Researcher: The target is a type II toxin-antitoxin system PemK/MazF family toxin from Sphingomonadales.

Target sequence: MTVFEPGAIVHAPFPHVERAVIVRRPALILATFDTQDTGIGPLAWALMITNAARPAWRGDVLIPDAESIGLLIPSKVRTAKVTTIATGDAIRIGRLDGRVWTEVRSIVLDALDIC

Starting antibody Fv, numbered sequentially along each chain: VH: DVQLQESGPSLVKPSQTLSLTCSVTGDLITNQAWSWIRKFPGNRLEYMGFVNNPTNTFYNPSLKSRISITRDTSKNQYYLDLNSVTTEDTATYYCANYQLVYWGQGTLVTVSA VL: DIVLTQSPATLSVTPGNSVSLSCRASQSISNDLHWYQQKSHESPRLLIKYASFRNSGIPSRFSGSGSGTDFTLSINSVETEDFGMYFCQQDFNLNYTFGGGTKLEIK

Modelled complex:
Amino acid sequence: MTVFEPGAIVHAPFPHVERAVIVRRPALILATFDTQDTGIGPLAWALMITNAARPAWRGDVLIPDAESIGLLIPSKVRTAKVTTIATGDAIRIGRLDGRVWTEVRSIVLDALDIC
Amino acid sequence: DVQLQESGPSLVKPSQTLSLTCSVTGDLITNQAWSWIRKFPGNRLEYMGFVNNPTNTFYNPSLKSRISITRDTSKNQYYLDLNSVTTEDTATYYCANYQLVYWGQGTLVTVSA
Amino acid sequence: DIVLTQSPATLSVTPGNSVSLSCRASQSISNDLHWYQQKSHESPRLLIKYASFRNSGIPSRFSGSGSGTDFTLSINSVETEDFGMYFCQQDFNLNYTFGGGTKLEIK
């Protein structure tokens, strides 16, 4: 089964913007969709996780104590950078704590005008 | 803190299957992927592969026909099975997490008639 | 496979002096390069992550630099507990590889 729970942190392959290479980056799972009958493997909506030192965007959420949850460097969730990933290629590295996850979820729901 | 401990036989005969267990404490095995690495005489390290959730695996292509990495979530353990061993498989075997931050102490396995 | 070539194979140093260890990759690996120390009869110890980030608990005399293909581990004012093997490791792809190691020994 290739389904991840909401709040899981995964390492996933992404195309490099300027090179014909695949890079592996951390991402936060929002939702997983079972596509079993379509011939396409399961998909997930994910938010990119990036270096905390990058210039701030509205909606960035700092991850306190990132090393304790499987991130190797100081990190933040970039809630404005949503993407679709194939869960078959994703590798679990950790899970957000409930408080940080609740903050991220609140920002996403607000962006979708859902309360 | 996460701690890992290898266990299994220290001597295996050629052509048999080398089977090792890694016991994980301080975290649930379902919270990340888990690796096996070996160190040959002469200080050469070789990554063997990992098992992740949902039990997808990666195996080093040099081993792919002989290796299996599995886990048992009820025991919080994961396992290495290496088939058809030869004396070239004599090495110290380490378990580690996927990102190679936490390592076991290592266990020497000698393959000898 | 991505080959990591470490040099020198052996480095003799008097405690208190500074040293640099080299790791060169056969292709660009961005900053996906990590450094480990391994003393006799111990497991590898992660020193530096992503070329330049010190792991928690690692003394500040250890530092890393480089990107692409050329990487350096620097030890400022070597202490007696620093002697042992040093390995670089890449995770640019899933088939992780290690360098051949540099032995740091007392002069």
């Amino acid at each position: 089964m290739t389904v991840f729970e909401p709040g899981a942190i995964v390492h996933a392959p992404f195309p490099h913007v300027e090179r014909a290479v695949i890079v592996r980056r951390p991402a936060l799972i929002l939702a997983t969709f079972d596509t079993q009958d379509t011939g396409i493997g399961p998909l997930a909506w994910a938010l990119m996780i990036t270096n905390a030192a990058r210039p701030a965007w509205r909606g960035d959420v700092l991850i306190p104590d990132a090393e304790s949850i499987g991130l190797l460097i100081p990190s933040k969730v970039r809630t404005a950078k949503v993407t679709t990933i194939a869960t078959g290629d994703a590798i679990r590295i950790g899970r957000l704590d409930g408080r940080v996850w609740t903050e991220v979820r609140s920002i996403v729901l607000d962006a979708l005008d859902i309360c | 803190d996460v701690q890992l401990q290898e266990s299994g036989p220290s001597l295996v005969k050629p052509s048999q299957t080398l089977s090792l267990t890694c016991s994980v404490t301080g975290d649930l095995i379902t919270n990340q992927a888990w690796s096996w690495i070996r160190k040959f005489p002469g200080n050469r390290l070789e990554y063997m592969g990992f098992v992740n959730n949902p039990t997808n695996t990666f195996y080093n292509p040099s081993l792919k026909s002989r290796i299996s990495i599995t886990r048992d979530t009820s025991k919080n353990q994961y396992y290495l099975d290496l088939n058809s061993v030869t004396t070239e498989d004599t090495a110290t075997y380490y378990c580690a997490n996927y990102q190679l931050v936490y390592w076991g102490q290592g266990t020497l396995v000698t393959v000898s008639a | 496979d991505i080959v990591l070539t470490q040099s020198p194979a052996t480095l003799s140093v008097t405690p208190g002096n500074s040293v640099s260890l080299s790791c060169r990759a056969s292709q660009s690996i961005s900053n996906d390069l990590h450094w480990y120390q391994q003393k006799s009869h111990e497991s590898p110890r992660l020193l530096i992550k992503y070329a330049s980030f010190r792991n928690s608990g690692i003394p500040s005399r250890f530092s890393g630099s480089g990107s692409g293909t050329d990487f350096t581990l620097s030890i400022n004012s070597v202490e007696t507990e620093d002697f042992g093997m040093y390995f670089c490791q890449q995770d640019f792809n899933l088939n992780y590889t290690f360098g051949g190691g540099t032995k740091l020994e007392i002069k």

Modeller: All structures here are computed, and every effect on binding reflects a prediction model's judgement of the interface, not a measurement.

Researcher: The first step pairs heavy-chain N53S in CDR-H2 with light-chain D91S in CDR-L3. What happens?

Modeller: The result is a better predicted binder and becomes the current lead. Neither original residue holds a contact, and of the serines only heavy-chain S53 brushes the target, at T2. Next door, heavy-chain N52 gains a hydrogen bond to the backbone of target R92. That may help, but neither change can take the credit alone.

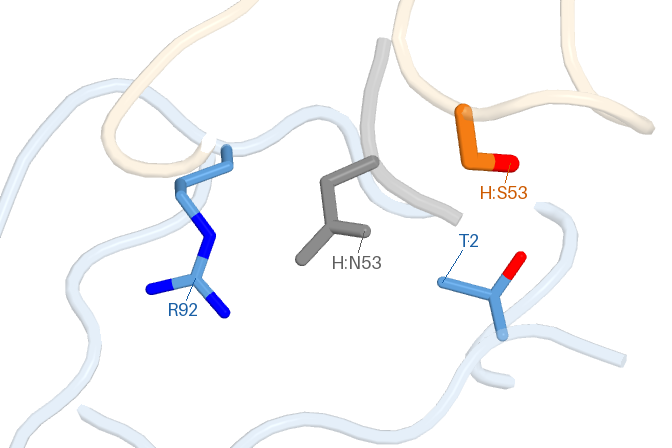
Heavy-chain N53S near target T2 and R92, with the old side chain gray, the new one orange and target residues blue. These views use one predicted model apiece and draw its polar contacts as dashes; a bond that most other predictions lack is treated as absent in the text.

Researcher: What about heavy-chain T57P in CDR-H2 with light-chain N55Q in CDR-L2?

Modeller: Predicted binding is about the same, so neither is kept. Heavy-chain position 57 makes no lasting contact either way, and the longer light-chain glutamine only just reaches target E67. Heavy-chain P54 settles against target T2, while heavy-chain N31 loses a hydrogen bond to target R95.

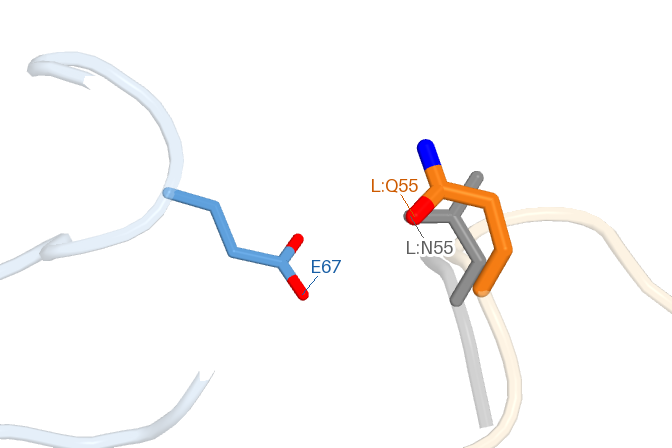
Light-chain N55Q with target E67.

Researcher: And light-chain S30L, in CDR-L1?

Modeller: That makes a better predicted binder, which takes over as the current lead. The serine has no stable contact, whereas leucine lies against target R19. Arginine has a hydrocarbon stretch below its charged tip, which plausibly suits a longer, nonpolar neighbour.

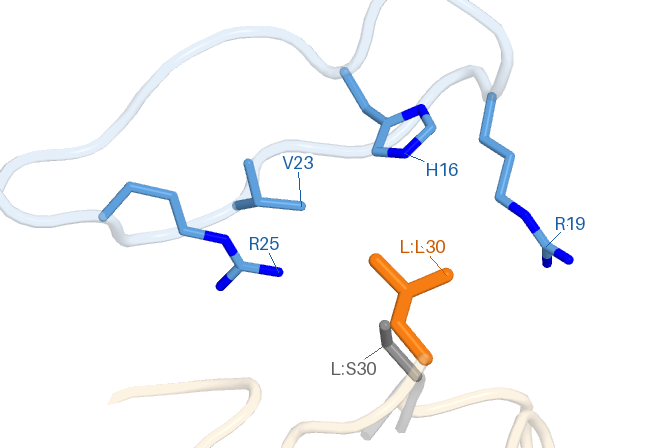
Light-chain S30L with target H16, R19, V23 and R25.

Researcher: Next come heavy-chain N52G in CDR-H2 and light-chain Y50R in CDR-L2.

Modeller: This design is a better predicted binder, and both changes enter the current lead. Glycine gives up the asparagine's contact with target I91 and its hydrogen bonds to the backbone of target A90 and R92. However, heavy-chain T55 now bonds to target T2, and heavy-chain N56 to the target A90 backbone, so the loop may be resettling. Light-chain arginine rests on target L72 and I73, as tyrosine does. Heavy-chain N31 and Q99 lose contacts with target G94 and I93, respectively, so the contacts don't clearly explain the gain.

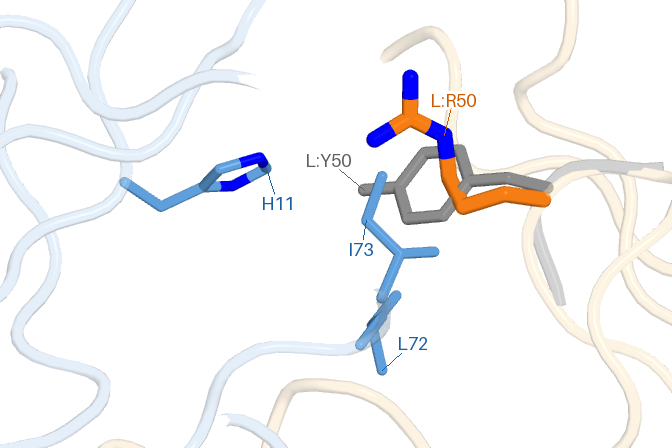
Light-chain Y50R with target H11, L72 and I73.

Researcher: How does heavy-chain Y98I in CDR-H3 fare alongside light-chain S56K in CDR-L2?

Modeller: It is a poorer predicted binder, and the current lead stands. Tyrosine lies across target H11, I91 and I93 and hydrogen-bonds to H11. Isoleucine keeps the two hydrophobic partners but loses the histidine entirely. Light-chain position 56 also loses a faint touch on target E67. Heavy-chain N31 and Q99 regain their contacts, evidently without compensating. The missing ring and hydroxyl are the likelier cause, though the pairing leaves that open.

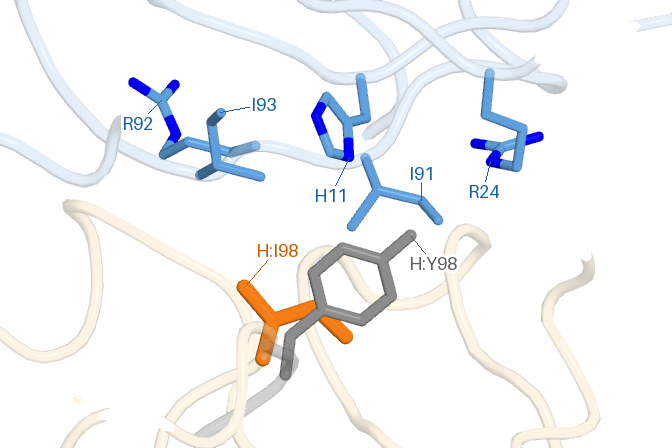
Heavy-chain Y98I with target H11, R24, I91, R92 and I93.

Researcher: Suppose we combine heavy-chain P54W in CDR-H2 with light-chain F53L in CDR-L2.

Modeller: We get a poorer predicted binder and keep neither. Light-chain phenylalanine covers target I73 and P74, but leucine reaches only I73. Aromatic rings stack well on proline, so that loss could matter. The heavy-chain tryptophan also finds no partner, where proline skims target T2.

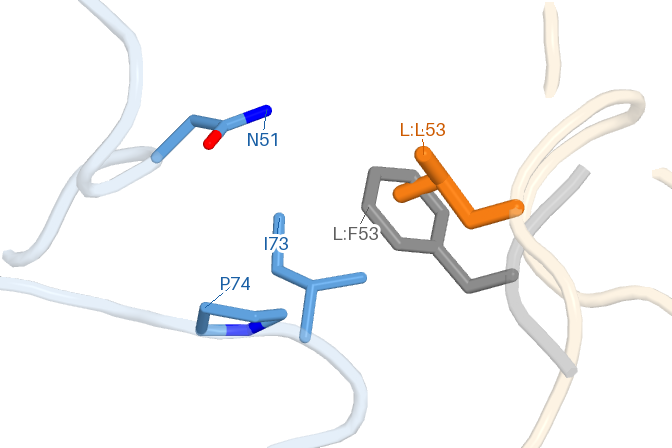
Light-chain F53L with target N51, I73 and P74.

Researcher: What does heavy-chain S53W do alone?

Modeller: It is neither a better nor a poorer predicted binder, so serine stays. Serine has no persistent contact in the current lead, and tryptophan only grazes target F4 and R92. A distant hydrogen bond appears between light-chain S28 and target R19. Position 53 seems to have room for bulk without rewarding it.

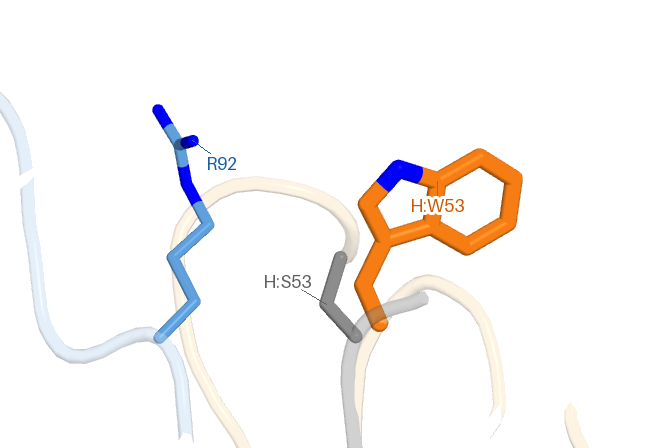
Heavy-chain S53W with target R92.

Researcher: Now heavy-chain F50M in CDR-H2, together with heavy-chain Y98L.

Modeller: That is a far poorer predicted binder, and it is discarded. Methionine still meets target I91, as phenylalanine does, but leucine loses all the tyrosine's contacts with target H11, I91 and I93. Heavy-chain Q99 shifts from target G70 and L72 to I93, and heavy-chain T55 releases target T2. New contacts from heavy-chain Q32 and L100 don't make up for it. Removing both rings around target I91 probably unsettles the centre of the interface.

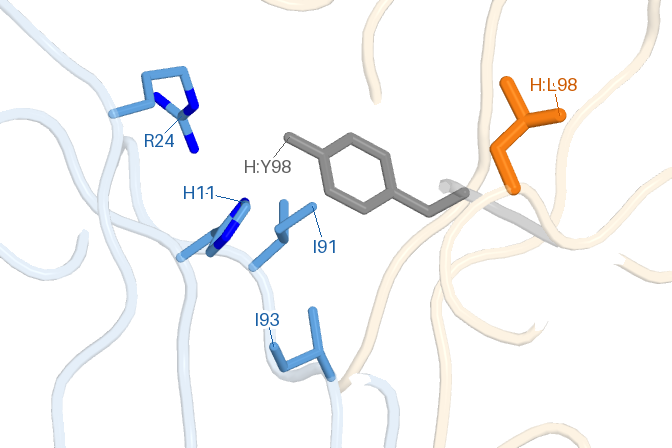
Heavy-chain Y98L with target H11, R24, I91 and I93.

Researcher: And heavy-chain A33P, in CDR-H1?

Modeller: Proline gives a poorer predicted binder, so alanine remains. The alanine forms a backbone-to-backbone hydrogen bond with target R92, which sits in a strand. Proline leans on target I91, but that bond disappears. With no amide hydrogen and a constrained backbone, it is probably ill suited to pairing with a strand.

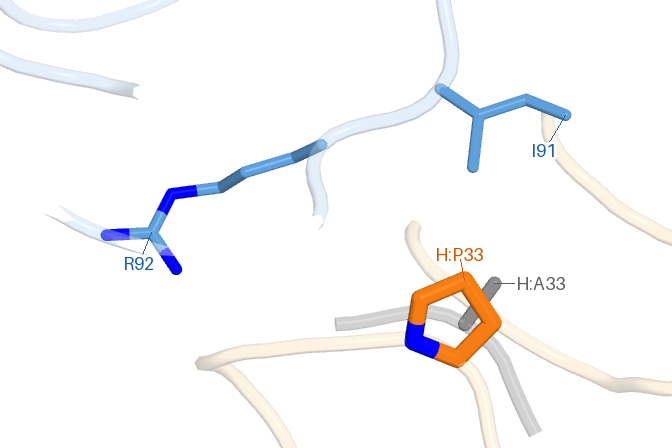
Heavy-chain A33P with target I91 and R92.

Researcher: What follows from heavy-chain S53N with light-chain F53Y?

Modeller: The design is an equally good predicted binder, and the current lead is unchanged. Tyrosine preserves the ring's contacts with target I73 and P74 and adds a hydrogen bond to target N51, while asparagine merely brushes target F4. This fits the idea that the ring matters, with no evident benefit from the hydroxyl.

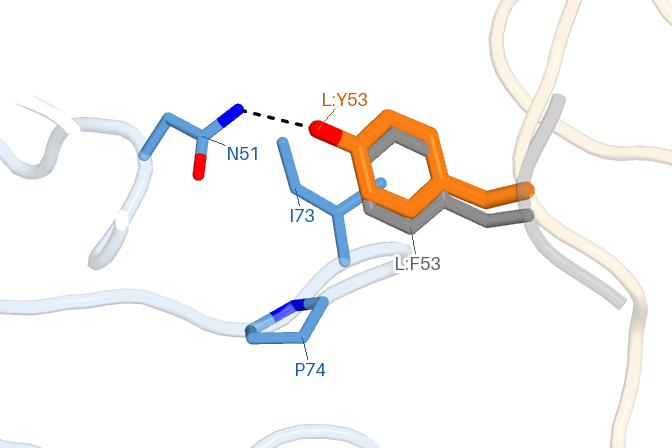
Light-chain F53Y with target N51, I73 and P74.

Researcher: And heavy-chain S53N paired with heavy-chain A33G?

Modeller: Predicted binding stays level, and neither is adopted. Glycine loses the backbone bond to target R92, retaining only light contact with it and target I91. However, heavy-chain N53 makes its own backbone bond to R92, which may compensate. Elsewhere, light-chain S56 and F92 engage target E67 and V21, respectively, and heavy-chain T55 loses its bond to target T2.

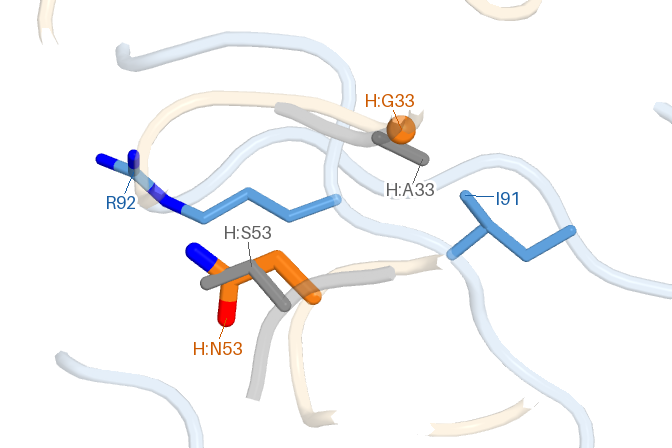
Heavy-chain S53N and A33G with target I91 and R92.

Researcher: How about heavy-chain S53T with heavy-chain V101D in CDR-H3?

Modeller: Together they make a poorer predicted binder and are dropped. Threonine skims target T2, and heavy-chain N31 gains a hydrogen bond to target R92. Valine lightly touches target L72, whereas aspartate has no partner. A charge beside that hydrophobic residue may be costly, but such small contact differences don't settle the cause.

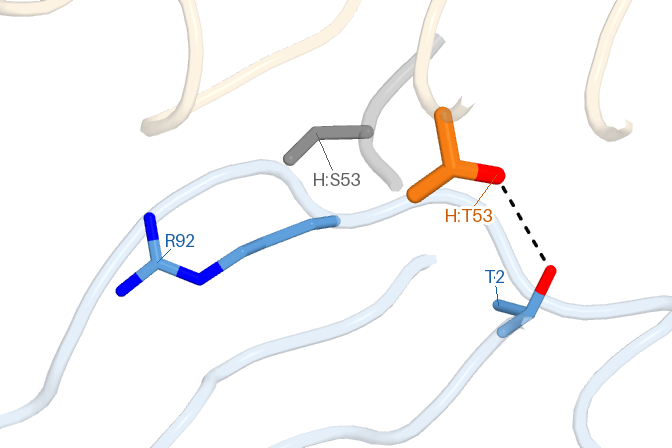
Heavy-chain S53T with target T2 and R92.

Researcher: Next is heavy-chain S53Y with light-chain K49R, a framework position.

Modeller: This is a poorer predicted binder, so the current lead holds. Lysine forms a salt bridge with target E67, lies against target L72 and hydrogen-bonds to its backbone. Arginine preserves all of that and adds packing against E67, while tyrosine just grazes target F4 and R92. Heavy-chain Q99 loses its bond to the target G70 backbone, and heavy-chain N31 gains one to target G94. The bulkier arginine may disturb its surroundings, but the contacts offer no clear explanation.

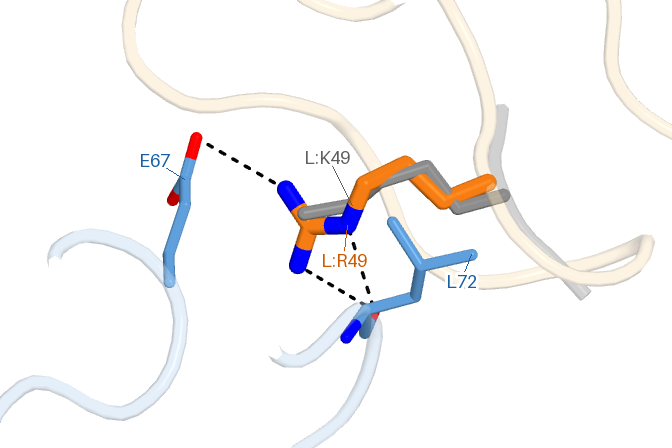
Light-chain K49R with target E67 and L72.

Researcher: What about light-chain K49L by itself?

Modeller: Leucine yields a poorer predicted binder, and lysine is retained. Nonpolar contact with target L72 survives, but the salt bridge to target E67 and the bond to the L72 backbone both go. Since this is the only change, it suggests that the charged tip contributes something hydrophobic contact cannot replace.

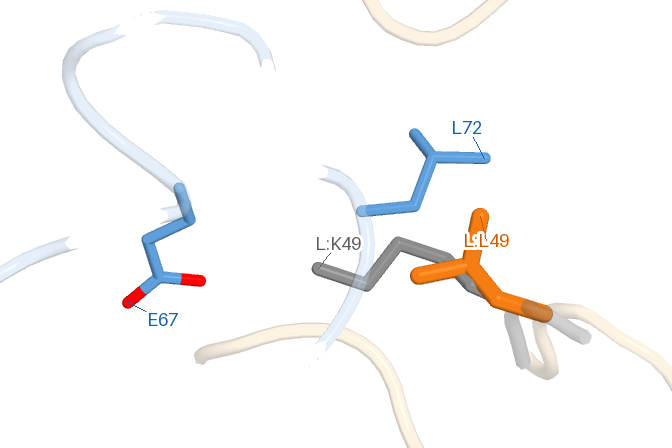
Light-chain K49L with target E67 and L72.

Researcher: And heavy-chain N31S in CDR-H1 with heavy-chain F50R?

Modeller: The outcome is a poorer predicted binder, and neither carries forward. Serine brushes target R92, I93 and G94 just as asparagine does. Arginine, though, loses the phenylalanine's contact with target I91 and finds no substitute. Light-chain F92 picks up target V21, but replacing a ring with a charge beside an isoleucine probably outweighs that.

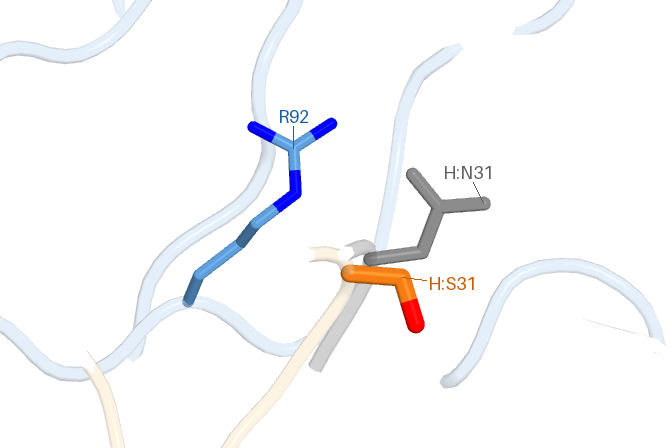
Heavy-chain N31S with target R92.

Researcher: What happens with heavy-chain S53N and P54K?

Modeller: It is a comparable predicted binder, so the current lead stays. Asparagine picks up a faint contact with target T2, while lysine loses the one proline has. This tip of CDR-H2 appears to contribute little directly.

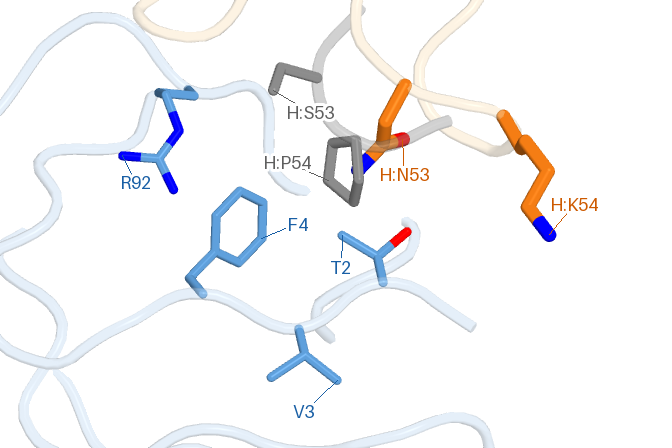
Heavy-chain S53N and P54K with target T2, V3, F4 and R92.

Researcher: Which design is best overall?

Modeller: The one from step four, carrying heavy-chain N52G and N53S and light-chain S30L, Y50R and D91S. It is a far better predicted binder than the start, and its interface is confidently modelled, although light-chain L30 against target R19 is not among its firm contacts.

Final sequences: VH: DVQLQESGPSLVKPSQTLSLTCSVTGDLITNQAWSWIRKFPGNRLEYMGFVGSPTNTFYNPSLKSRISITRDTSKNQYYLDLNSVTTEDTATYYCANYQLVYWGQGTLVTVSA VL: DIVLTQSPATLSVTPGNSVSLSCRASQSILNDLHWYQQKSHESPRLLIKRASFRNSGIPSRFSGSGSGTDFTLSINSVETEDFGMYFCQQSFNLNYTFGGGTKLEIK

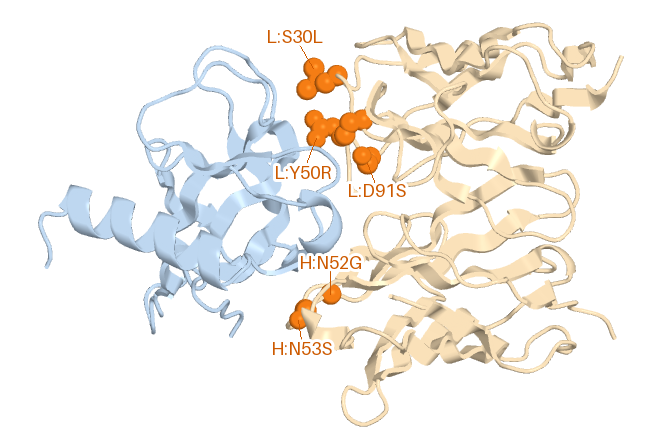
The final complex, with the target pale blue, the binder pale orange and side chains that differ from the start as orange spheres.

Researcher: So what does this target want from a binder?

Modeller: The predictions favor aromatic cover for target H11, I91 and I93: tyrosine at heavy-chain 98, which also hydrogen-bonds to H11, and phenylalanine at heavy-chain 50. They also favor a backbone bond to target R92, supplied by heavy-chain A33.

Around target E67 and G70 to P74, they favor lysine at light-chain 49 and an aromatic ring at light-chain 53, supported by light-chain R50 and heavy-chain Q99. Leucine is preferred to serine at light-chain 30. Small residues at heavy-chain 52 and 53 and serine at light-chain 91 belong to improving pairs, though heavy-chain 53 also tolerates bulk.

The clearest things to avoid are proline at heavy-chain 33 and leucine at light-chain 49. On evidence from paired changes, the predictions also discourage removing the rings at heavy-chain 50 and 98 or light-chain 53, and placing aspartate at heavy-chain 101.